# Nanobody mutations against a bacterial cupin type-2 domain-containing protein

Target sequence: MHLETKNALDTLKLSRAPFAVLFEHGSLSVEIYKPVGEDLQQPHSRDEAYIVISGHGMFNNGGTQHPFVAGDFMFVAAGTEHRFETFSDDFSTWVLFYGPEGGENASH

Starting nanobody binder, numbered sequentially along the chain: QLQLVESGGGLVQAGGSMRLSCAASGTISYMSVGWHRQAPGKQRELVAKIGALYTHYDDSVKGRFTISRDNTKNTVYLQMNSLKVEDTAVYYCAARFSSLRDYTYWGQGTQVTVSS

This is the structural model for those sequences.
């Protein structure tokens, strides 16, 4: 599977939603996310990664804020409150979910 | 909010064919939509799923079942061919919503019974 960023963003435009599910394999889910105005997301039950496609802003991850730019990678553990507090109009990002509900545990 | 209604189940002979439909009350083109099944006394299992750019099938149904989508009708289909007695189950439609919140919408199910 190979997803060109342009085709992913075009698919998102046609969906008329701030996100679209583009690919899934096993526990991996690959989405593209482009919020407008506010990031209204809620905590997710699986581990999550962002890879910023375009734009810049401020990301809050579990109460820790950090500026971000295109190309940045951010990891969010399952159940962690997080949000893009501010973001430029051209902000868009890959979103990857993987693993079990509740996230990966240390070895038992 | 989103409602999913399955239809098309019933009784069919082994070797026969059947098509299930899942009608959604709203737009599903951006979601991962799938079919799951639960046989009596067994756990619910994934059968097939479809997204914007991909499909996936459980190995037990590969080459026999085809998932498809008509976004203009907000409907997902499962074409089931070469049916076997072990395909007997309640079939559920499910749609997954994840970037804004992690949630799965489920239908109420439709019974498929394959007789020998």

Every structure and binding effect described here is a computational prediction, not a measurement.

## 1. What do binder mutations S32N, R96E, S98N and R101H do?

Result: Predicted binding is about the same, so the starting design remains the reference, the best design so far and the basis for the next mutant.

Binder N32 keeps the hydrogen bond to target E24, N98 adds bonds to target S29 and R46, and H101 rests against target Q42. However, E96 trades a salt bridge with target E101 for a like charge near target E24. Gains and losses may cancel.

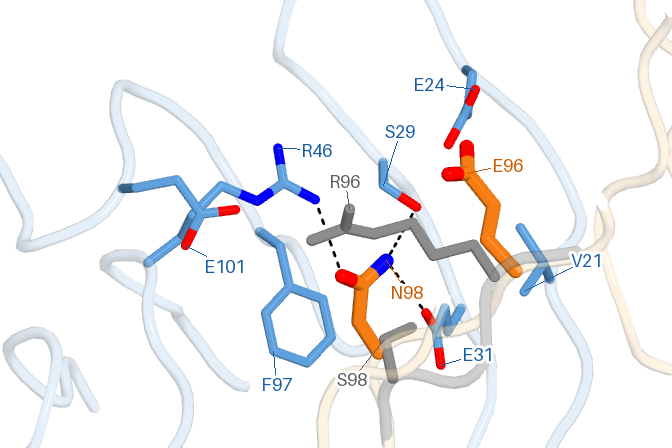
S98N and R96E near target E24, S29, E31, R46 and E101, with old side chains gray, new ones orange and target residues blue. Dashes in these pictures mark polar contacts in a single prediction; a bond that most other predictions lack is treated as absent in the text.

## 2. What does L100T do in the binder's CDR3?

Result: It is predicted to impair binding, and the reference stands.

Binder L100 lies against target P18, F19 and Y33, and its backbone hydrogen-bonds to that of target Q42. The mutant has no reliable pose, but the shorter, more polar threonine plausibly covers this largely aromatic patch less well.

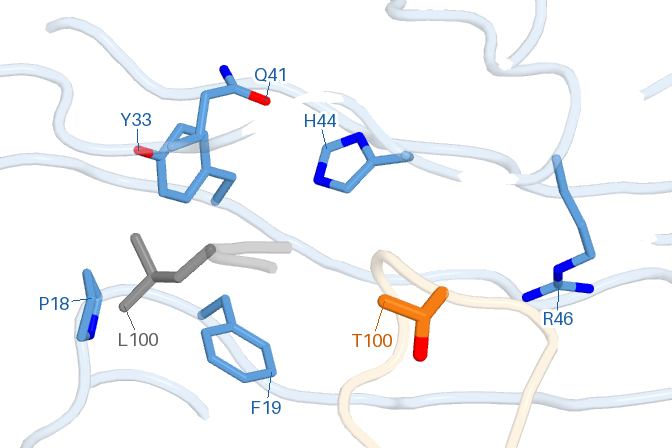
L100T laid onto the reference pose, near target P18, F19 and Y33.

## 3. What does L100M do at the same position?

Result: This mutation is predicted to improve binding, and the mutant becomes the reference.

Binder M100 retains target F19, Y33 and the backbone bond to Q42, while exchanging target P18 for L40 and Q41. A flexible hydrophobic chain seems to suit the patch. Elsewhere, binder S29 gains a bond to the backbone of target S15, so the benefit may not be wholly local.

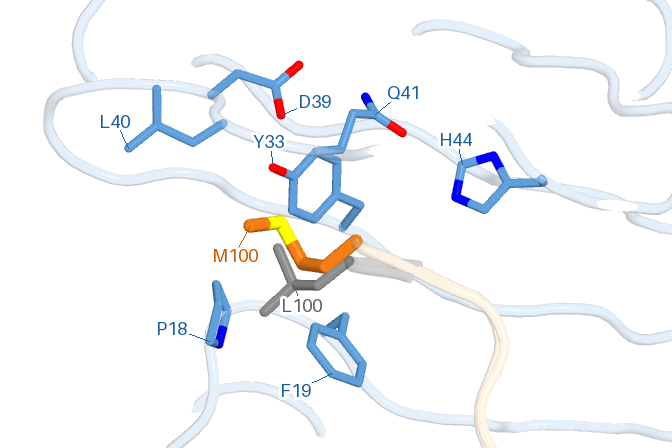
L100M beside target P18, F19, Y33, L40 and Q41.

## 4. How does the binder fare with S32L and G51V?

Result: The pair is predicted to impair binding severely and is dropped.

In the reference, binder S32 touches target V21 and hydrogen-bonds to target E24, while binder G51 only grazes V21. Leucine cannot make that side-chain bond, and valine adds bulk where there was none. Either could matter, but the mutant cannot be placed reliably.

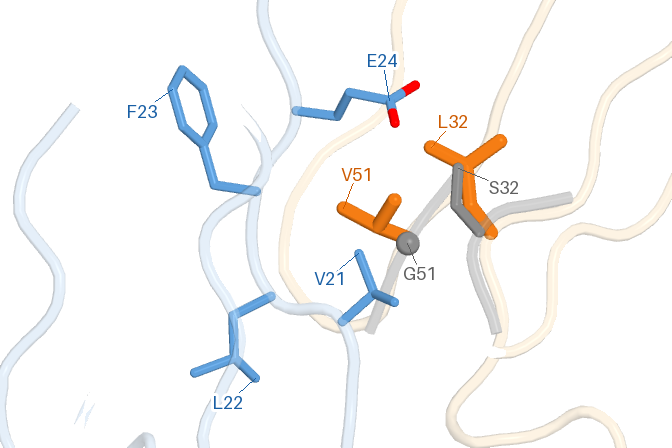
S32L and G51V beside target V21, L22, F23 and E24.

## 5. What follows from Y30H in the binder's CDR1?

Result: Binding is predicted to improve, and Y30H joins the reference.

Like tyrosine, histidine contacts target A17, F19 and A20 and keeps the backbone bond to target V21. It also meets target S15, whose backbone loses its bond to binder S29. The smaller ring may fit this edge of the site better.

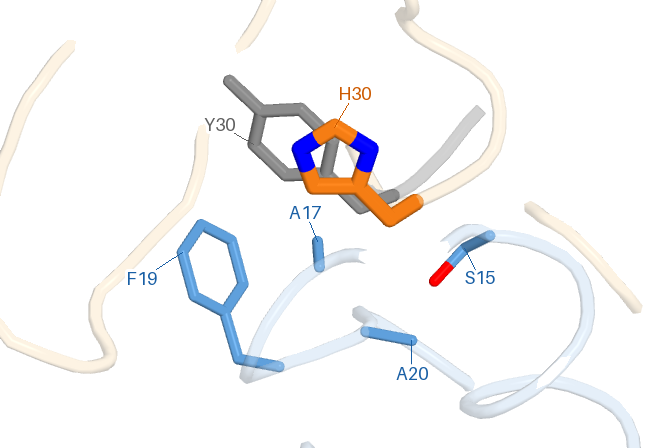
Y30H among target S15, A17, F19 and A20.

## 6. What happens when the binder takes Y54F and M100L?

Result: Together they are predicted to improve binding, and both carry forward.

Without the hydroxyl, binder F54 loses a hydrogen bond to target E24, but it still lies along target L22, F23 and E24 and adds V21. This mostly hydrophobic stretch may favor a nonpolar ring. The restored binder L100 keeps target F19, Y33 and the Q42 backbone bond, and touches Q41. Neither mutation is isolated in this background.

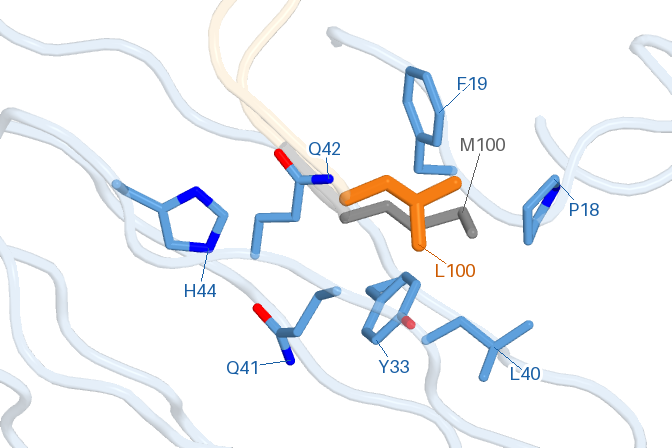
M100L beside target F19, Y33, Q41 and Q42.

## 7. How do H30S, K49A, F54Y and S98M affect the binder?

Result: They are predicted to impair binding greatly, leaving the reference unchanged.

No dependable pose emerges. The mutations remove the ring at binder position 30, the K49 salt bridge to target E24 and the S98 hydroxyl that bonds to target R46, while returning position 54 to tyrosine. Their separate costs are unknown.

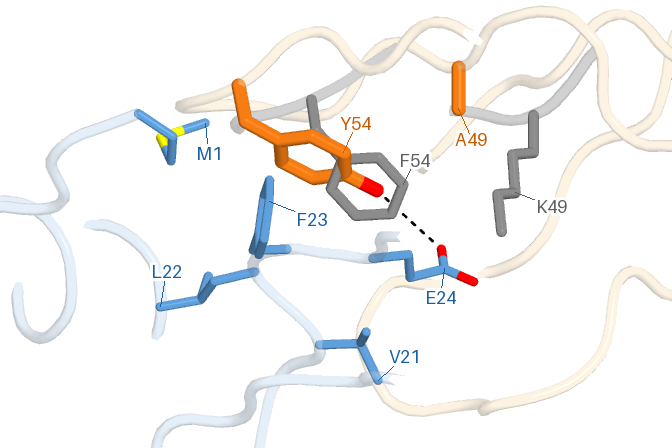
F54Y and K49A near target V21, L22, F23 and E24.

## 8. What does F97P do in the binder's CDR3?

Result: Proline is predicted to impair binding sharply, so the reference keeps F97.

Binder P97 still touches target F19, and binder R96 gains a salt bridge to target E31. However, neighboring S98 loses its hydrogen bonds to target E31, H44 and R46. Proline restricts the backbone and may hold this serine away from its partners.

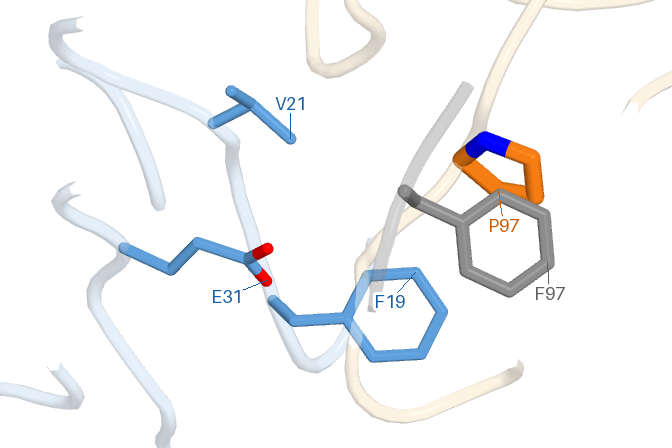
Binder F97P near target F19, V21 and E31.

## 9. What comes of binder mutations S29R, F54H, R96K and D102G?

Result: This set is predicted to impair binding severely and is not kept.

The mutant's placement is uncertain. Glycine removes the binder D102 side chain, which rests on target H44 and bonds to S45, and histidine puts a more polar ring where F54 meets target V21 to E24. Both are plausible costs, though S29R and R96K may contribute.

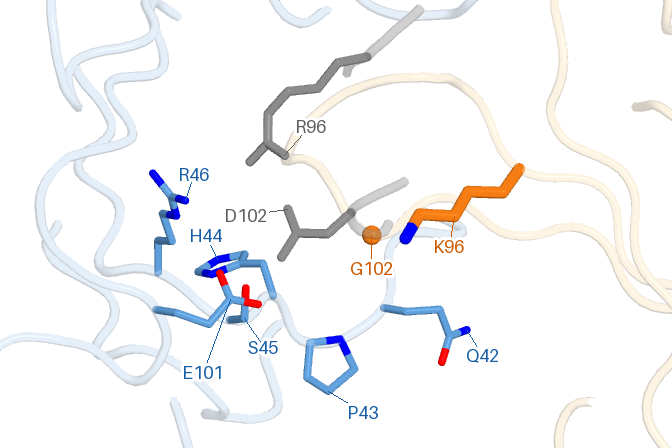
D102G and R96K near target H44, S45, R46 and E101.

## 10. How does K49H in the binder's CDR2 fare?

Result: This single mutation is predicted to impair binding greatly, and K49 stays.

Binder K49 forms a salt bridge with target E24. Histidine is shorter and mostly uncharged at neutral pH, so loss of that pairing is a likely cause, although there is no trustworthy mutant pose to confirm it.

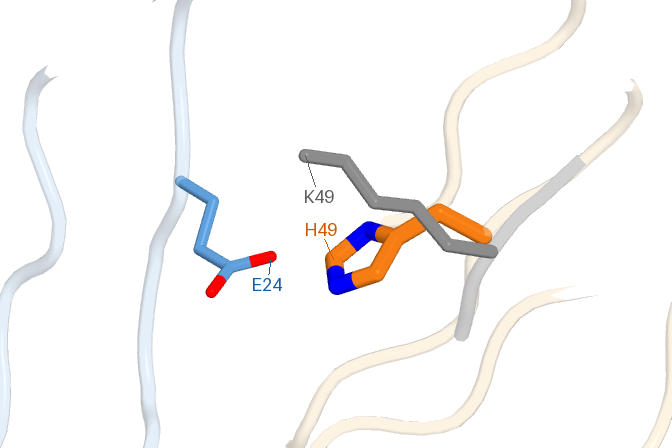
K49H laid onto the reference pose, beside target E24.

## 11. What is the effect of binder mutation R101V?

Result: Valine is predicted to impair binding, so the reference retains R101.

The arginine lies against target Q42, which valine scarcely reaches. A short, nonpolar branch may be a poorer partner for this polar loop residue.

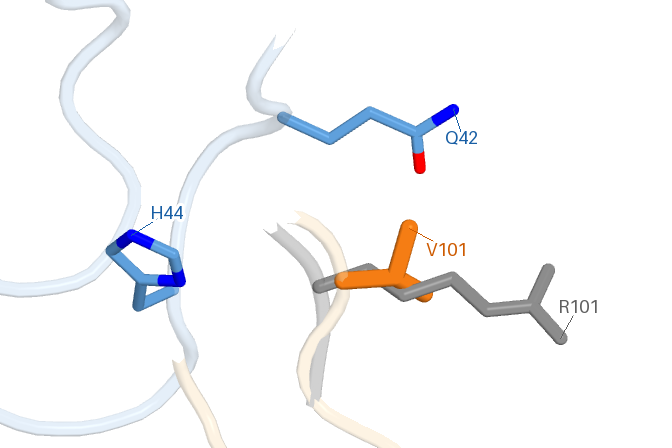
R101V beside target Q42 and H44.

## 12. What do F97L and D102K do together in the binder?

Result: They are predicted to impair binding substantially, and neither is kept.

Binder L97 keeps target F19 and adds A20, V21 and E31, but K102 loses the aspartate's hold on target H44 and S45. Binder L100 also loses target Y33 and the backbone bond to Q42. These losses along CDR3 appear to outweigh the added packing.

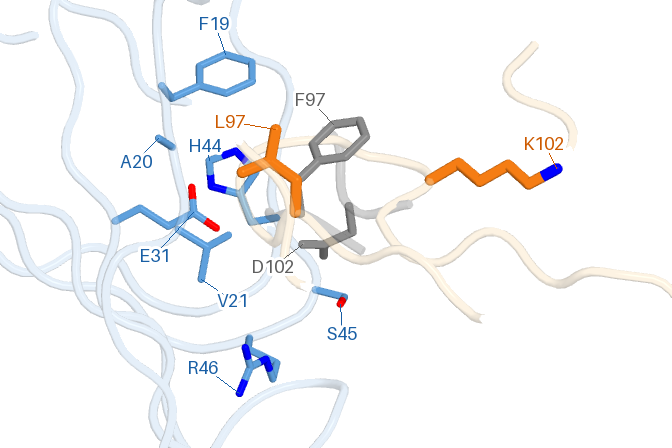
Binder F97L and D102K near target F19, V21, E31, H44 and S45.

## 13. How does the binder respond to G51T, F54M, S99D and D102E?

Result: The combination is predicted to impair binding severely, and the reference holds.

The binder shifts on the target. Its T51 gains a bond to the backbone of target L22, but M54 loses target V21 and L22. Binder D99 leaves target F19 and E31 for H44, S45 and F97, while E102 no longer holds target H44 or S45. Repulsion between D99 and target E31 may contribute to the shift.

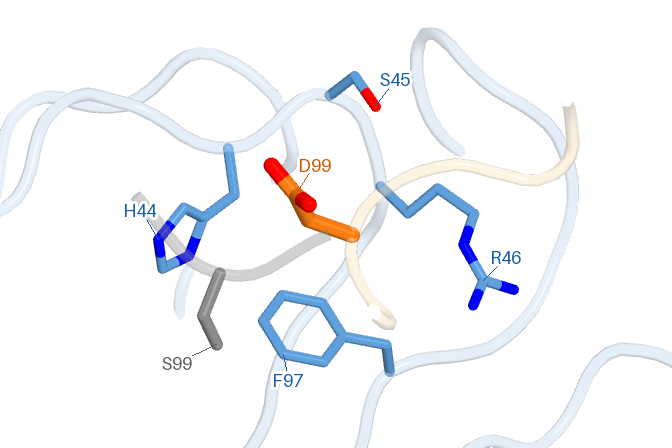
S99D near target H44, S45, R46 and F97, with the old binder laid onto the new pose.

## 14. What follows from binder mutations H30V, K49N, A52L and S98V?

Result: They are predicted to impair binding greatly, and none carries forward.

The mutant finds no convincing pose. It lacks the charge that pairs with target E24, the ring against target A17, F19 and A20, and the hydroxyl that bonds to target R46. It also adds bulk at binder position 52. No single cause can be assigned.

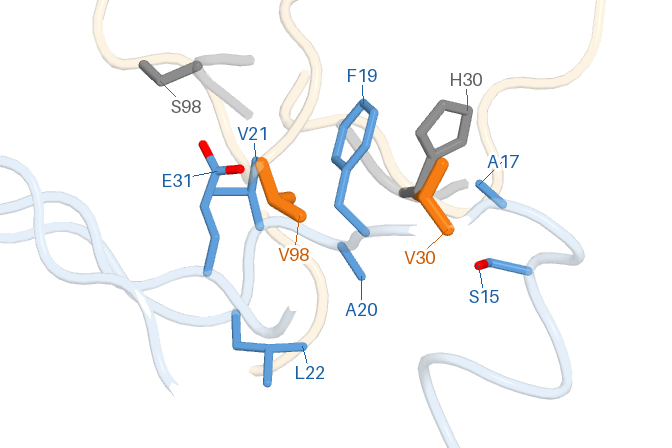
S98V and H30V laid onto the reference pose, near target A17, F19, A20 and E31.

## 15. What does binder mutation S98A do alone?

Result: It is predicted to leave binding essentially unchanged, and the reference keeps S98.

Alanine loses the hydrogen bond to target R46 but preserves the backbone bonds to target E31 and H44 and the contact with target F97. In this loop arrangement, the backbone seems to matter more than the hydroxyl.

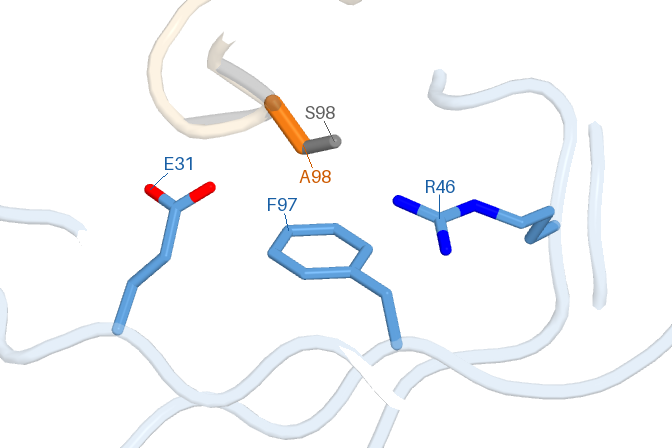
S98A beside target E31, R46 and F97.

## 16. What happens with S29F, L53Y, F97P and S98T in the binder?

Result: The set is predicted to improve binding, and this mutant becomes the reference.

Where serine only brushed target S15, binder F29 covers T11, L14 and S15 on the target helix. Binder Y53 keeps target L3 and L22, adding M1 and a backbone bond to L22. Binder P97 makes little contact, and T98 gives up target H44, R46 and F97 but touches F19 and bonds to E31. Binder R96 gains a salt bridge to target E31, and S99 a bond to target R46.

F97P alone is predicted to be very costly in mutant 8. The new aromatic contacts may compensate, or threonine may suit the proline-containing loop, but these possibilities are not separated.

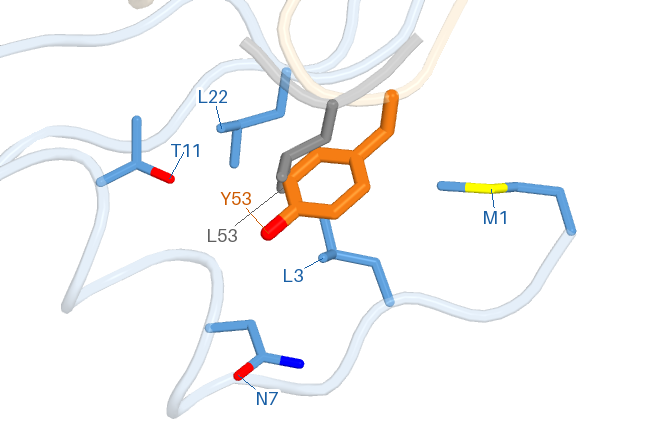
L53Y near target M1, L3 and L22.

## 17. How do H30L, R96V, T98L and D102Q affect the binder?

Result: They are predicted to impair binding severely, and the reference is retained.

The binder moves, and its V96 loses the salt bridges to target E24 and E31. Binder L30 gives up the backbone bond to target V21, L98 the bond to target E31, and Q102 all lasting contact. New pairings, including binder R101 with target E31, apparently do not replace this polar network.

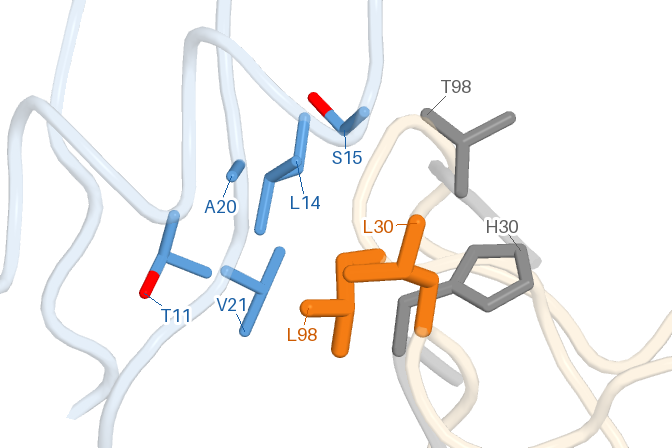
H30L and T98L near target L14, S15, A20 and V21, with the old binder laid onto the new pose.

## What this target wants from a binder

Mutant 16 is the best overall and is predicted to bind far better than the start, with a confidently modelled interface. It carries S29F, Y30H, L53Y, Y54F, F97P and S98T.

Final sequence: QLQLVESGGGLVQAGGSMRLSCAASGTIFHMSVGWHRQAPGKQRELVAKIGAYFTHYDDSVKGRFTISRDNTKNTVYLQMNSLKVEDTAVYYCAARPTSLRDYTYWGQGTQVTVSS

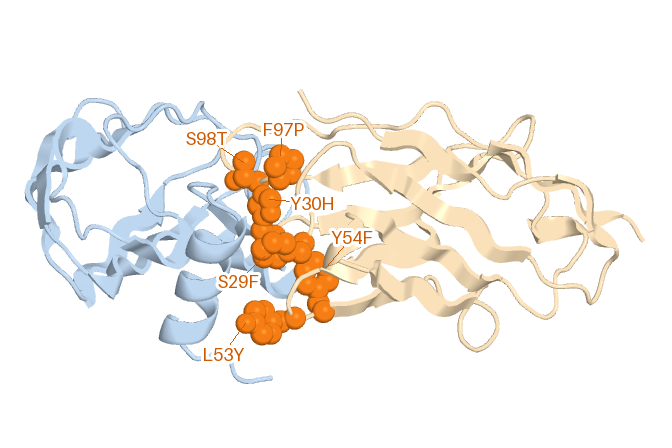
The final complex, with the target pale blue, the binder pale orange and side chains that differ from the start as orange spheres.

The predictions favor rings along the target's helix and its F19 to E24 strand: binder F29 on the helix, H30 beside target A17 and A20, and Y53 and F54 around target L22. Of these, only H30 is tested alone. Binder position 100 favors a sizeable hydrophobic chain, leucine or methionine, against target F19 and Y33.

They also favor positive charges facing target E24 and E31, supplied by binder K49 and R96, with the clearest evidence for K49. Small hydroxyl side chains at binder positions 32, 98 and 99 hydrogen-bond to the same acids, although alanine is tolerated at 98 beside binder F97. Binder D102 holds target H44 and S45.

The predictions argue against removing the charge at binder position 49, placing threonine at 100 or valine at 101, and introducing P97 alone. Every mutant that replaces binder G51 or D102 also has much weaker predicted binding, though always alongside other mutations.